Biochemist: The target is phosphohistidine phosphatase from Actinomycetes, and the binder is a 70-residue miniprotein.
Target sequence: MTSPNDPPRRTLLLARHAKSKWGLDVDDHDRPLSGRGRRDGVAIGEFLTGNGYKPDVVISSTATRARQTWERAVAGGAVARDVRYDDRIYEAWSGALVKLVRRLPEDAETVLLIGHSPGIPDLVRLLAGRRGKKKAWTRLEAKFPTSGLAILHSDHDWADVDPGTAELSDFVVPRGSD
Starting binder: GPTFEELLEAFRPYVETDYDPEEYKKEEAKDKFFDQAYKIFLRLAKKNGIEVTPEQKQQLEEMLEEVRSQ

Structure prediction before any mutation:
Amino acid sequence: MTSPNDPPRRTLLLARHAKSKWGLDVDDHDRPLSGRGRRDGVAIGEFLTGNGYKPDVVISSTATRARQTWERAVAGGAVARDVRYDDRIYEAWSGALVKLVRRLPEDAETVLLIGHSPGIPDLVRLLAGRRGKKKAWTRLEAKFPTSGLAILHSDHDWADVDPGTAELSDFVVPRGSD
Amino acid sequence: GPTFEELLEAFRPYVETDYDPEEYKKEEAKDKFFDQAYKIFLRLAKKNGIEVTPEQKQQLEEMLEEVRSQ
């Protein structure tokens, strides 16, 4: 049951991993965070904690830069009940990501998904259409950088999530101090 | 899944967002960034069942060169 005044049933936080280091002789899957990315990862954790987000589930790409983003968020105070790593998120298109969202446990009210471009930004567009806060859309469409975090709300069960079933409530880019 | 053209259109802003010419001042660093972007696209295409033709590889190279030249 949903109405404009009820709290949303579901919160889906969609994040790109933090800034990675380039120019190393490693496979792309194993590229680590840059120094900047490590500081931004801490800022993601500070944002989550400071705004009362305590994900029931974190599901992250297996890529090193995504794993490290969550590890740095924990260093910044982030807390989650369950943390999962899924190689299907690595370089996934939004259609594959929707399928993962539909399989989320129905007892999870707040979920954080950490992935990559273009899949994560396109998933926001797919799930929300153009619904939600105009200012959040303006910021997101201007740039969805590493550490970018879209906050979606939905009144649907995870299994019933389809195109246009969510709203974009906010878009933020937590940045660490230099 | 996406067509090649849809994937290319979606991929361009990813490259534009992550490419910082101030961070990659040396030509060798730029070369590495765009070589990796090229490989990332091909892996993404393969995961989505797209068999990229030589003509489409040229389209990808042209898009990456456009971003590099901005």
Everything here is computed rather than measured: the structures are models, and each effect on binding is a call based on how a structure prediction model scored the interface. The first variant is Tyr24Phe, in the loop between the binder's first two helices. What does losing that hydroxyl do?

Structural biologist: The substitution is favored by the calculation, so Phe24 is carried forward. Tyr24 lies against the target's Trp22, and Phe24 keeps that contact. The likely reason is polarity: a plain aromatic ring suits the face of a tryptophan, and the hydroxyl had no modelled partner on the target.

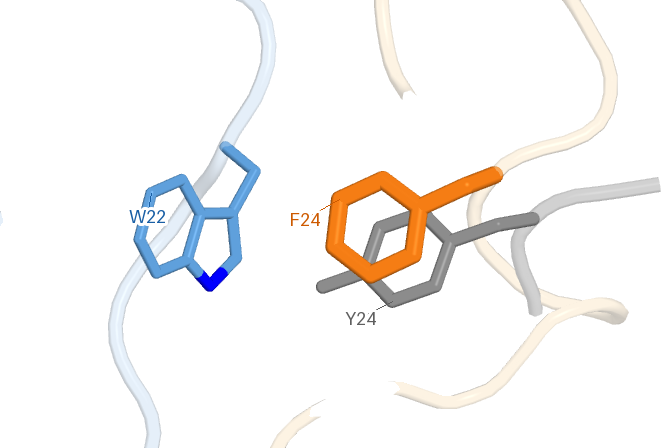
Close-up of Tyr24Phe beside the target's Trp22, with the old side chain in gray, the new one in orange and the target residue in blue. Throughout, dashed lines are the polar contacts of just the one model drawn; the discussion ignores those that don't recur across predictions.

Biochemist: Next is Asn48Gln, on helix 2. The side chain gets longer but keeps its amide. Does the extra reach matter?

Structural biologist: Computed binding is essentially unchanged, and the running best keeps Asn48. Asn48 rests on the target's Trp93, and so does Gln48. One polar amide replaces another against the same ring, which probably explains why so little happens.

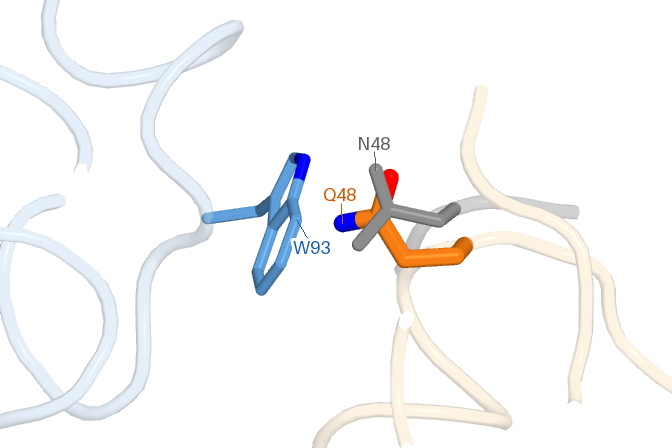
Close-up of Asn48Gln, with the target's Trp93.

Biochemist: Now a double variant on helix 2, Phe33Val/Arg43Gln. One substitution trims an aromatic ring and the other removes a positive charge. What does the pair do?

Structural biologist: It is a far poorer predicted binder, and neither substitution is kept. In the running best, Phe33 covers the target's Trp22, while Arg43 packs against Glu91 and forms a salt bridge with it. The model cannot place the variant reliably on the target, so there are no new contacts to compare. Losing an aromatic contact and a charge pair together could plausibly do this, but the pair doesn't show which loss matters more.

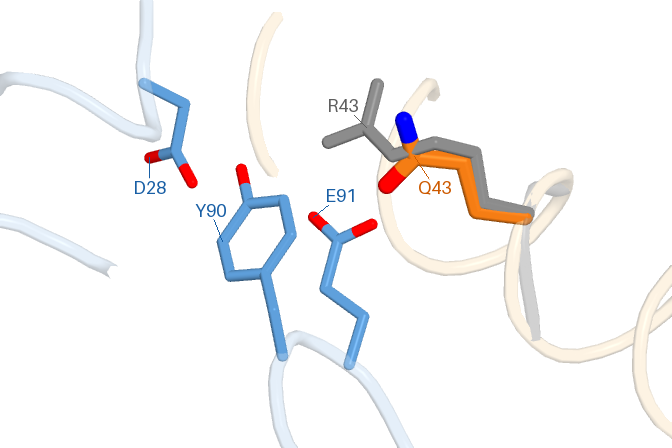
Close-up of Arg43Gln, with the variant laid onto the earlier design's pose and the target's Asp28, Tyr90 and Glu91 drawn.

Biochemist: On to helix 1, with Leu7Met/Thr17Ser. Leu7 faces Trp93 and Thr17 faces Lys143 and Pro145. Both changes look mild. Are they?

Structural biologist: Not by this calculation: computed binding goes down, and the running best stands. Met7 still packs on the target's Trp93, and Leu44 even picks up a contact with that ring. Ser17, however, only grazes the surface around Arg16 and the stretch from Lys143 to Thr146, where Thr17 had packed properly. The missing methyl group is a reasonable suspect, though this variant alone can't separate the two substitutions.

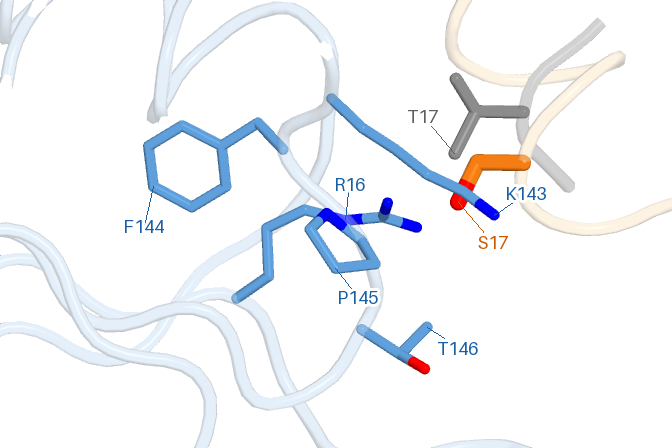
Close-up of Thr17Ser, with the target's Arg16, Lys143, Phe144, Pro145 and Thr146.

Biochemist: Staying on helix 1, Phe11His swaps a greasy ring for a more polar one. Phe11 sits on Pro118. Does histidine hold that spot?

Structural biologist: No, the substitution is disfavored, and Phe11 stays. His11 makes no steady contact with the target, so the packing on Pro118 is gone. Proline offers a nonpolar surface, which the more polar imidazole probably suits less well than phenylalanine does.

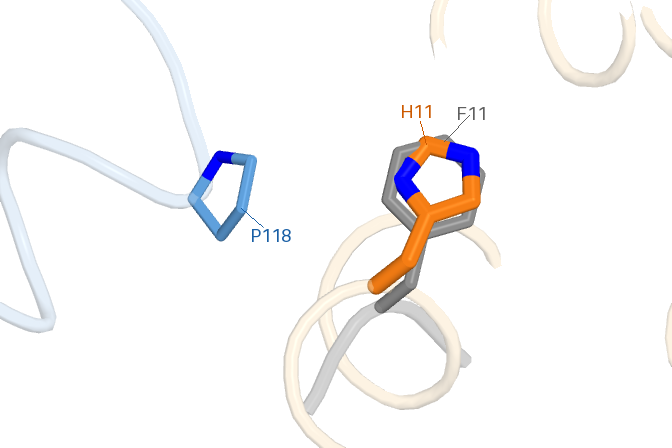
Close-up of Phe11His, with the target's Pro118.

Biochemist: Back to position 48, this time with Asn48Ala, which leaves only a methyl group facing Trp93. Is anything lost?

Structural biologist: Nothing that registers: the variant comes out level with the running best, which remains as it was. Ala48 still touches the target's Trp93. Elsewhere, Tyr14 gains a contact with Phe144 while Ala10 loses one with Trp93. The asparagine's amide seems to contribute little here, as the glutamine result also suggests.

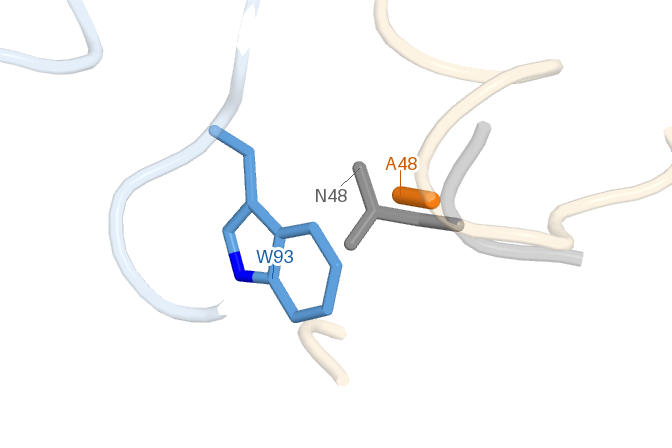
Close-up of Asn48Ala, with the target's Trp93.

Biochemist: Thr17Ser returns, now by itself. Does it account for the earlier result with Leu7Met?

Structural biologist: It can, at least in direction. Thr17Ser alone is a poorer predicted binder, so Thr17 is retained. Thr17 packs on the target's Lys143 and Pro145, whereas Ser17 makes only weak contact there and with Arg16. The methyl group that serine lacks probably supplies much of the packing. Leu7Met need not have done any harm, though it was never tested alone.

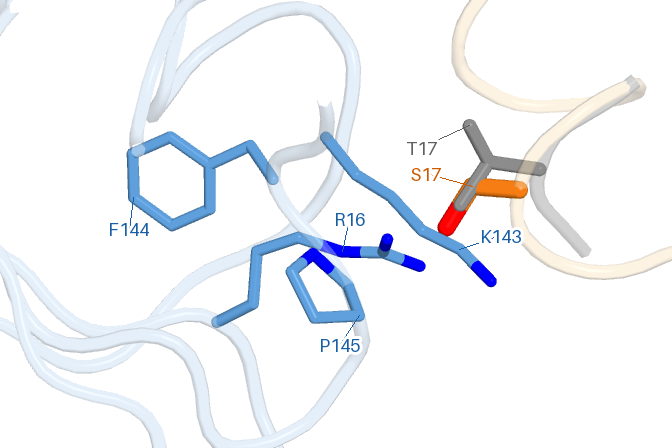
Close-up of Thr17Ser as a single substitution, with the target's Arg16, Lys143, Phe144 and Pro145.

Biochemist: Pro2Trp comes next, in the loop ahead of helix 1. Pro2 packs on Trp93. Would a large aromatic side chain cover more of it?

Structural biologist: It does reach further, yet the calculation disfavors it, and Pro2 is kept. Trp2 packs on the target's Trp93 and adds Asp122, while Ala10 drops its contact with Trp93. That small loss also appeared with Asn48Ala, at no computed cost, so it is a weak explanation. The contacts don't really account for this result.

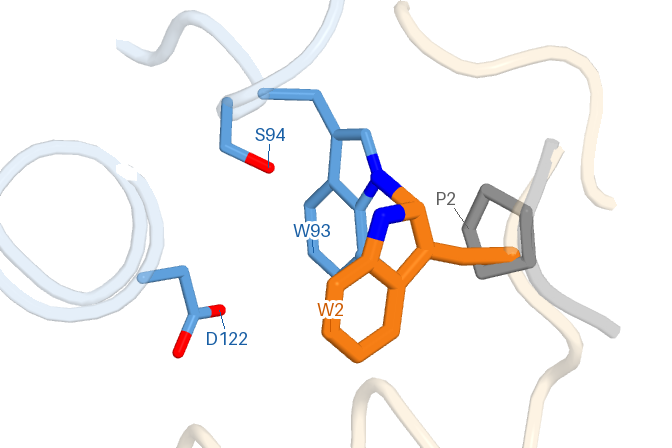
Close-up of Pro2Trp, with the target's Trp93, Ser94 and Asp122.

Biochemist: Now four substitutions at once: Glu9Lys on helix 1, Gln36Glu and Leu44Phe on helix 2, and Glu62Lys on helix 3. What does the set do?

Structural biologist: Computed binding goes up, and all four are carried forward. The clearest change is at position 44. Leu44 packs on the target's Glu91 and Pro118, while Phe44 touches those two plus Ala92 and Trp93. Glu36 stays on Trp22 as Gln36 did, and positions 9 and 62 have no steady target contact before or after. Lys47 and Asn48 also gain hydrogen bonds to the backbone of Asp87 and Glu91, respectively. The larger aromatic side chain is a plausible source of the gain, but the set doesn't isolate it.

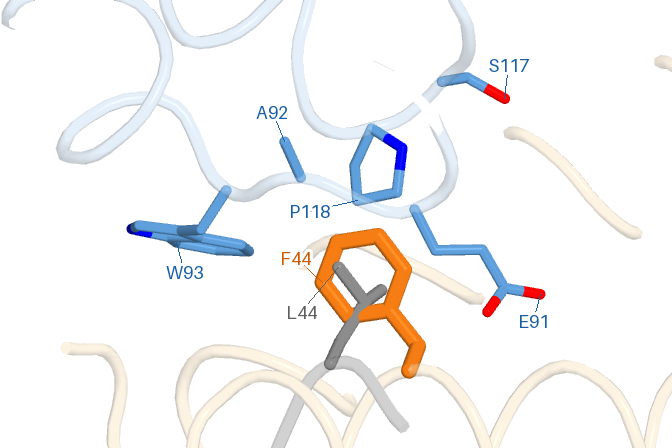
Close-up of Leu44Phe, with the target's Glu91, Ala92, Trp93, Ser117 and Pro118.

Biochemist: Ser69Asn is near the end of helix 3, away from the target. Does it register at all?

Structural biologist: Hardly: computed binding holds steady, and the running best keeps Ser69. Neither side chain has a steady target contact. The model does lose the two hydrogen bonds just mentioned, from Lys47 to the backbone of Asp87 and from Asn48 to that of Glu91. Since the result doesn't move, those bonds probably carry little weight in the calculation.

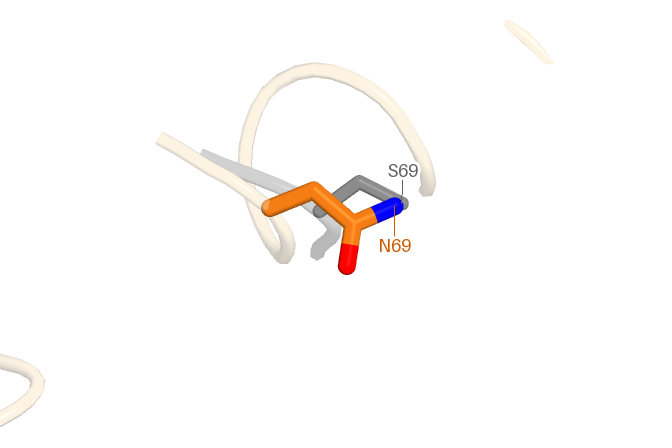
Close-up of Ser69Asn, where no target residue is close enough to be drawn.

Biochemist: A triple variant follows: Tyr14Trp/Thr17Ser on helix 1 with Phe44Asn on helix 2. How does it fare?

Structural biologist: Much worse; this is a far poorer predicted binder, and none of the three is kept. In the running best, Tyr14 packs on the target's Ser117, Pro118, Pro121 and Phe144, Thr17 on Lys143 and Pro145, and Phe44 on Glu91, Ala92, Trp93 and Pro118. The variant has no reliably modelled placement, so its own contacts can't be read. Thr17Ser was already disfavored alone, and putting a polar amide where Phe44 meets nonpolar side chains may add to the damage. The share due to Tyr14Trp is unknown.

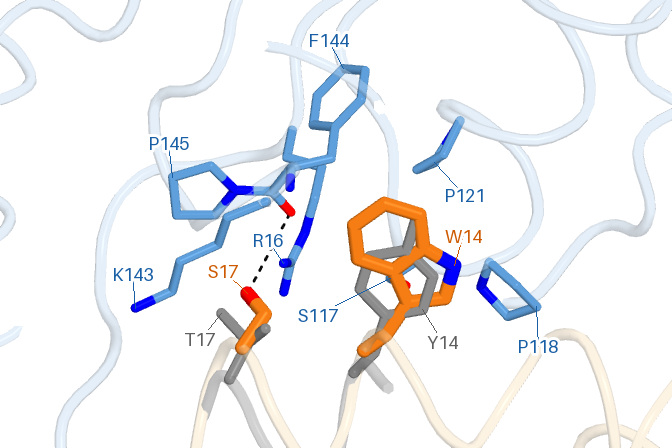
Close-up of Tyr14Trp/Thr17Ser, with the target's Arg16, Ser117, Pro118, Pro121, Lys143, Phe144 and Pro145.

Biochemist: Phe33Ile tests position 33 on its own. Isoleucine is still greasy, but it isn't aromatic. Is that enough over Trp22?

Structural biologist: The calculation strongly disfavors it, and Phe33 remains. Ile33 still packs on the target's Trp22, but the neighboring Phe24 loses its own contact with that ring. The likely lesson is that being nonpolar isn't sufficient here and an aromatic ring matters. The poor result for the variant containing Phe33Val fits that reading.

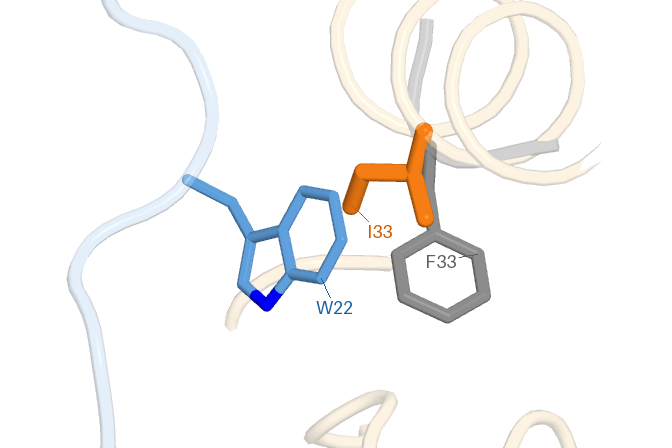
Close-up of Phe33Ile, with the target's Trp22.

Biochemist: Two more on helix 2, Ile40Val/Phe44Thr, both reducing size. What follows?

Structural biologist: Computed binding goes down, and both original residues stay. Ile40 packs on the target's Trp22 and Asp28, while Val40 contacts Glu91 instead. Phe44 covers four target residues; Thr44 has only a faint touch on Glu91. Phe11, Arg43 and Asn48 gain some packing, but Lys47 and Asn48 lose their backbone hydrogen bonds, and Lys47 its packing on Glu91. Lost nonpolar bulk is the simplest explanation, although the two substitutions can't be separated.

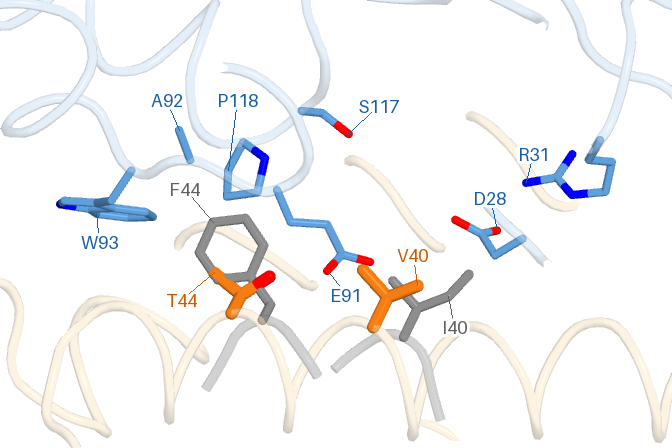
Close-up of Ile40Val/Phe44Thr, with the target's Asp28, Arg31, Glu91, Ala92, Trp93, Ser117 and Pro118.

Biochemist: Next is Lys26Thr/Ala37Met/Ser69Asn, in the loop, helix 2 and helix 3. Ser69Asn made no difference alone. What about the three together?

Structural biologist: The combination is a far better predicted binder, and all three substitutions join the running best. Ala37 has no steady target contact, but Met37 packs on the target's Trp22. Phe11 also settles on Pro118. Positions 26 and 69 touch nothing on the target before or after. A longer nonpolar side chain over Trp22 is the most visible reason for the gain, but a contribution from Lys26Thr can't be excluded.

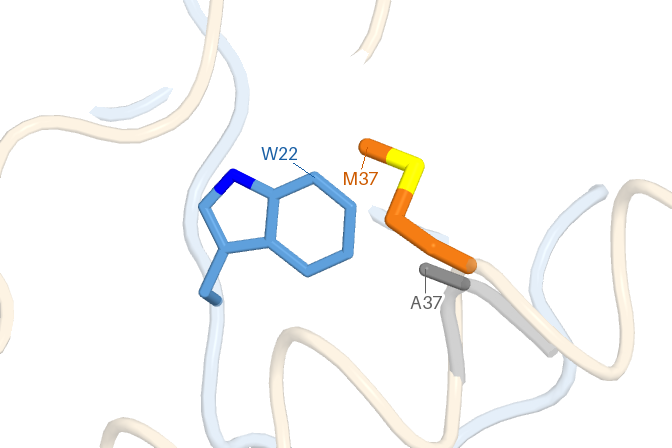
Close-up of Ala37Met, with the target's Trp22.

Biochemist: Phe11Trp/Asn48Trp places a tryptophan on each of helices 1 and 2. Do the two larger rings fit?

Structural biologist: They appear to: the pair is favored, and both are carried forward. Trp11 stays on the target's Pro118, as Phe11 did. Position 48 changes more. Asn48 only brushes Glu91 and Trp93, while Trp48 packs on Ala92, Trp93 and Ala96 and hydrogen-bonds to the backbone of Glu91. Ala10 loses Trp93 and Lys47 loses its packing on Glu91. The added aromatic surface at 48 probably helps, but the pair was not split.

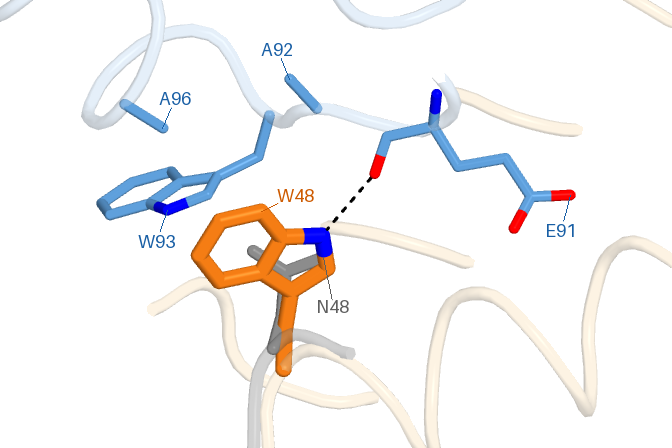
Close-up of Asn48Trp, with the target's Glu91, Ala92, Trp93 and Ala96.

Biochemist: Then Pro2Leu/Phe33Tyr/Ile40Glu, which puts a negative charge on helix 2 near Asp28. What is the result?

Structural biologist: A large drop in computed binding, so none of these is kept. Leu2 still packs on the target's Trp93, and Tyr33 on Trp22. Glu40, however, sits close to Asp28 and Glu91, where Ile40 had packed on Asp28. Tyr14 also loses Pro118, and Arg43 its packing on Glu91. Repulsion between like charges is the likeliest cause, though the other two substitutions aren't cleared.

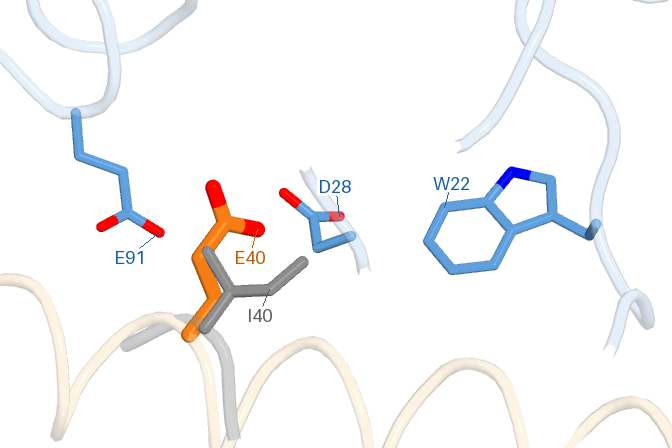
Close-up of Ile40Glu, with the target's Trp22, Asp28 and Glu91.

Biochemist: Which design stands at the end, and how does it compare with the start?

Structural biologist: The best is the Phe11Trp/Asn48Trp variant, which also holds every substitution carried forward before it. It is a far better predicted binder than the starting design.
Final binder: GPTFEELLKAWRPYVETDYDPEEFKTEEAKDKFFDEMYKIFLRFAKKWGIEVTPEQKQQLEKMLEEVRNQ

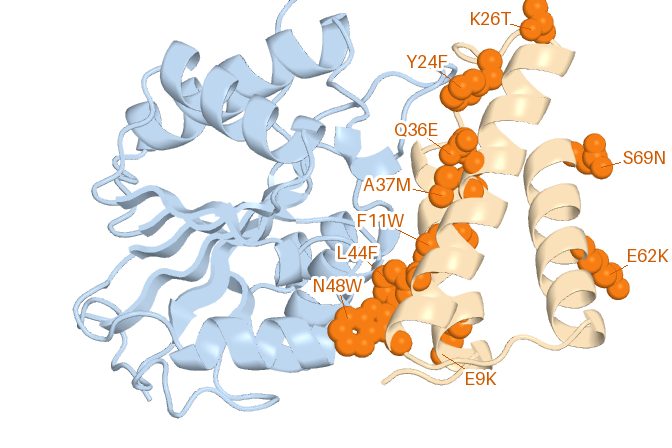
The whole final complex, with the target in pale blue, the binder in pale orange and the side chains that differ from the start as orange spheres.

Biochemist: So what does this target want from a binder?

Structural biologist: The predictions favor nonpolar, mostly aromatic cover over two tryptophans. At Trp22, that means Phe24 and Phe33, with Met37 probably helping. Position 33 is demanding: isoleucine fails alone, valine fails in a pair, and tyrosine is unresolved.

Around Trp93 and Pro118, they favor Phe44, with Trp11 and Trp48 as a pair. Small or polar residues at 44 appear only in losing combinations, and histidine at 11 is disfavored. Position 48 tolerates glutamine or alanine, so tryptophan there looks like an opportunity more than a requirement. Bigger isn't always better, since Pro2 outranks tryptophan.

Thr17 should keep its methyl group against Lys143 and Pro145.

Charge should complement the target. Arg43 faces Asp28 and Glu91, Asp18 pairs with Arg16, and Glu23 pairs with Lys19, though the last two were never varied. Ile40 is best left nonpolar, and a negative charge there is a risk beside Asp28 and Glu91. That isn't a blanket rule, because Glu36 also lies near Asp28 and arrived in a favored set.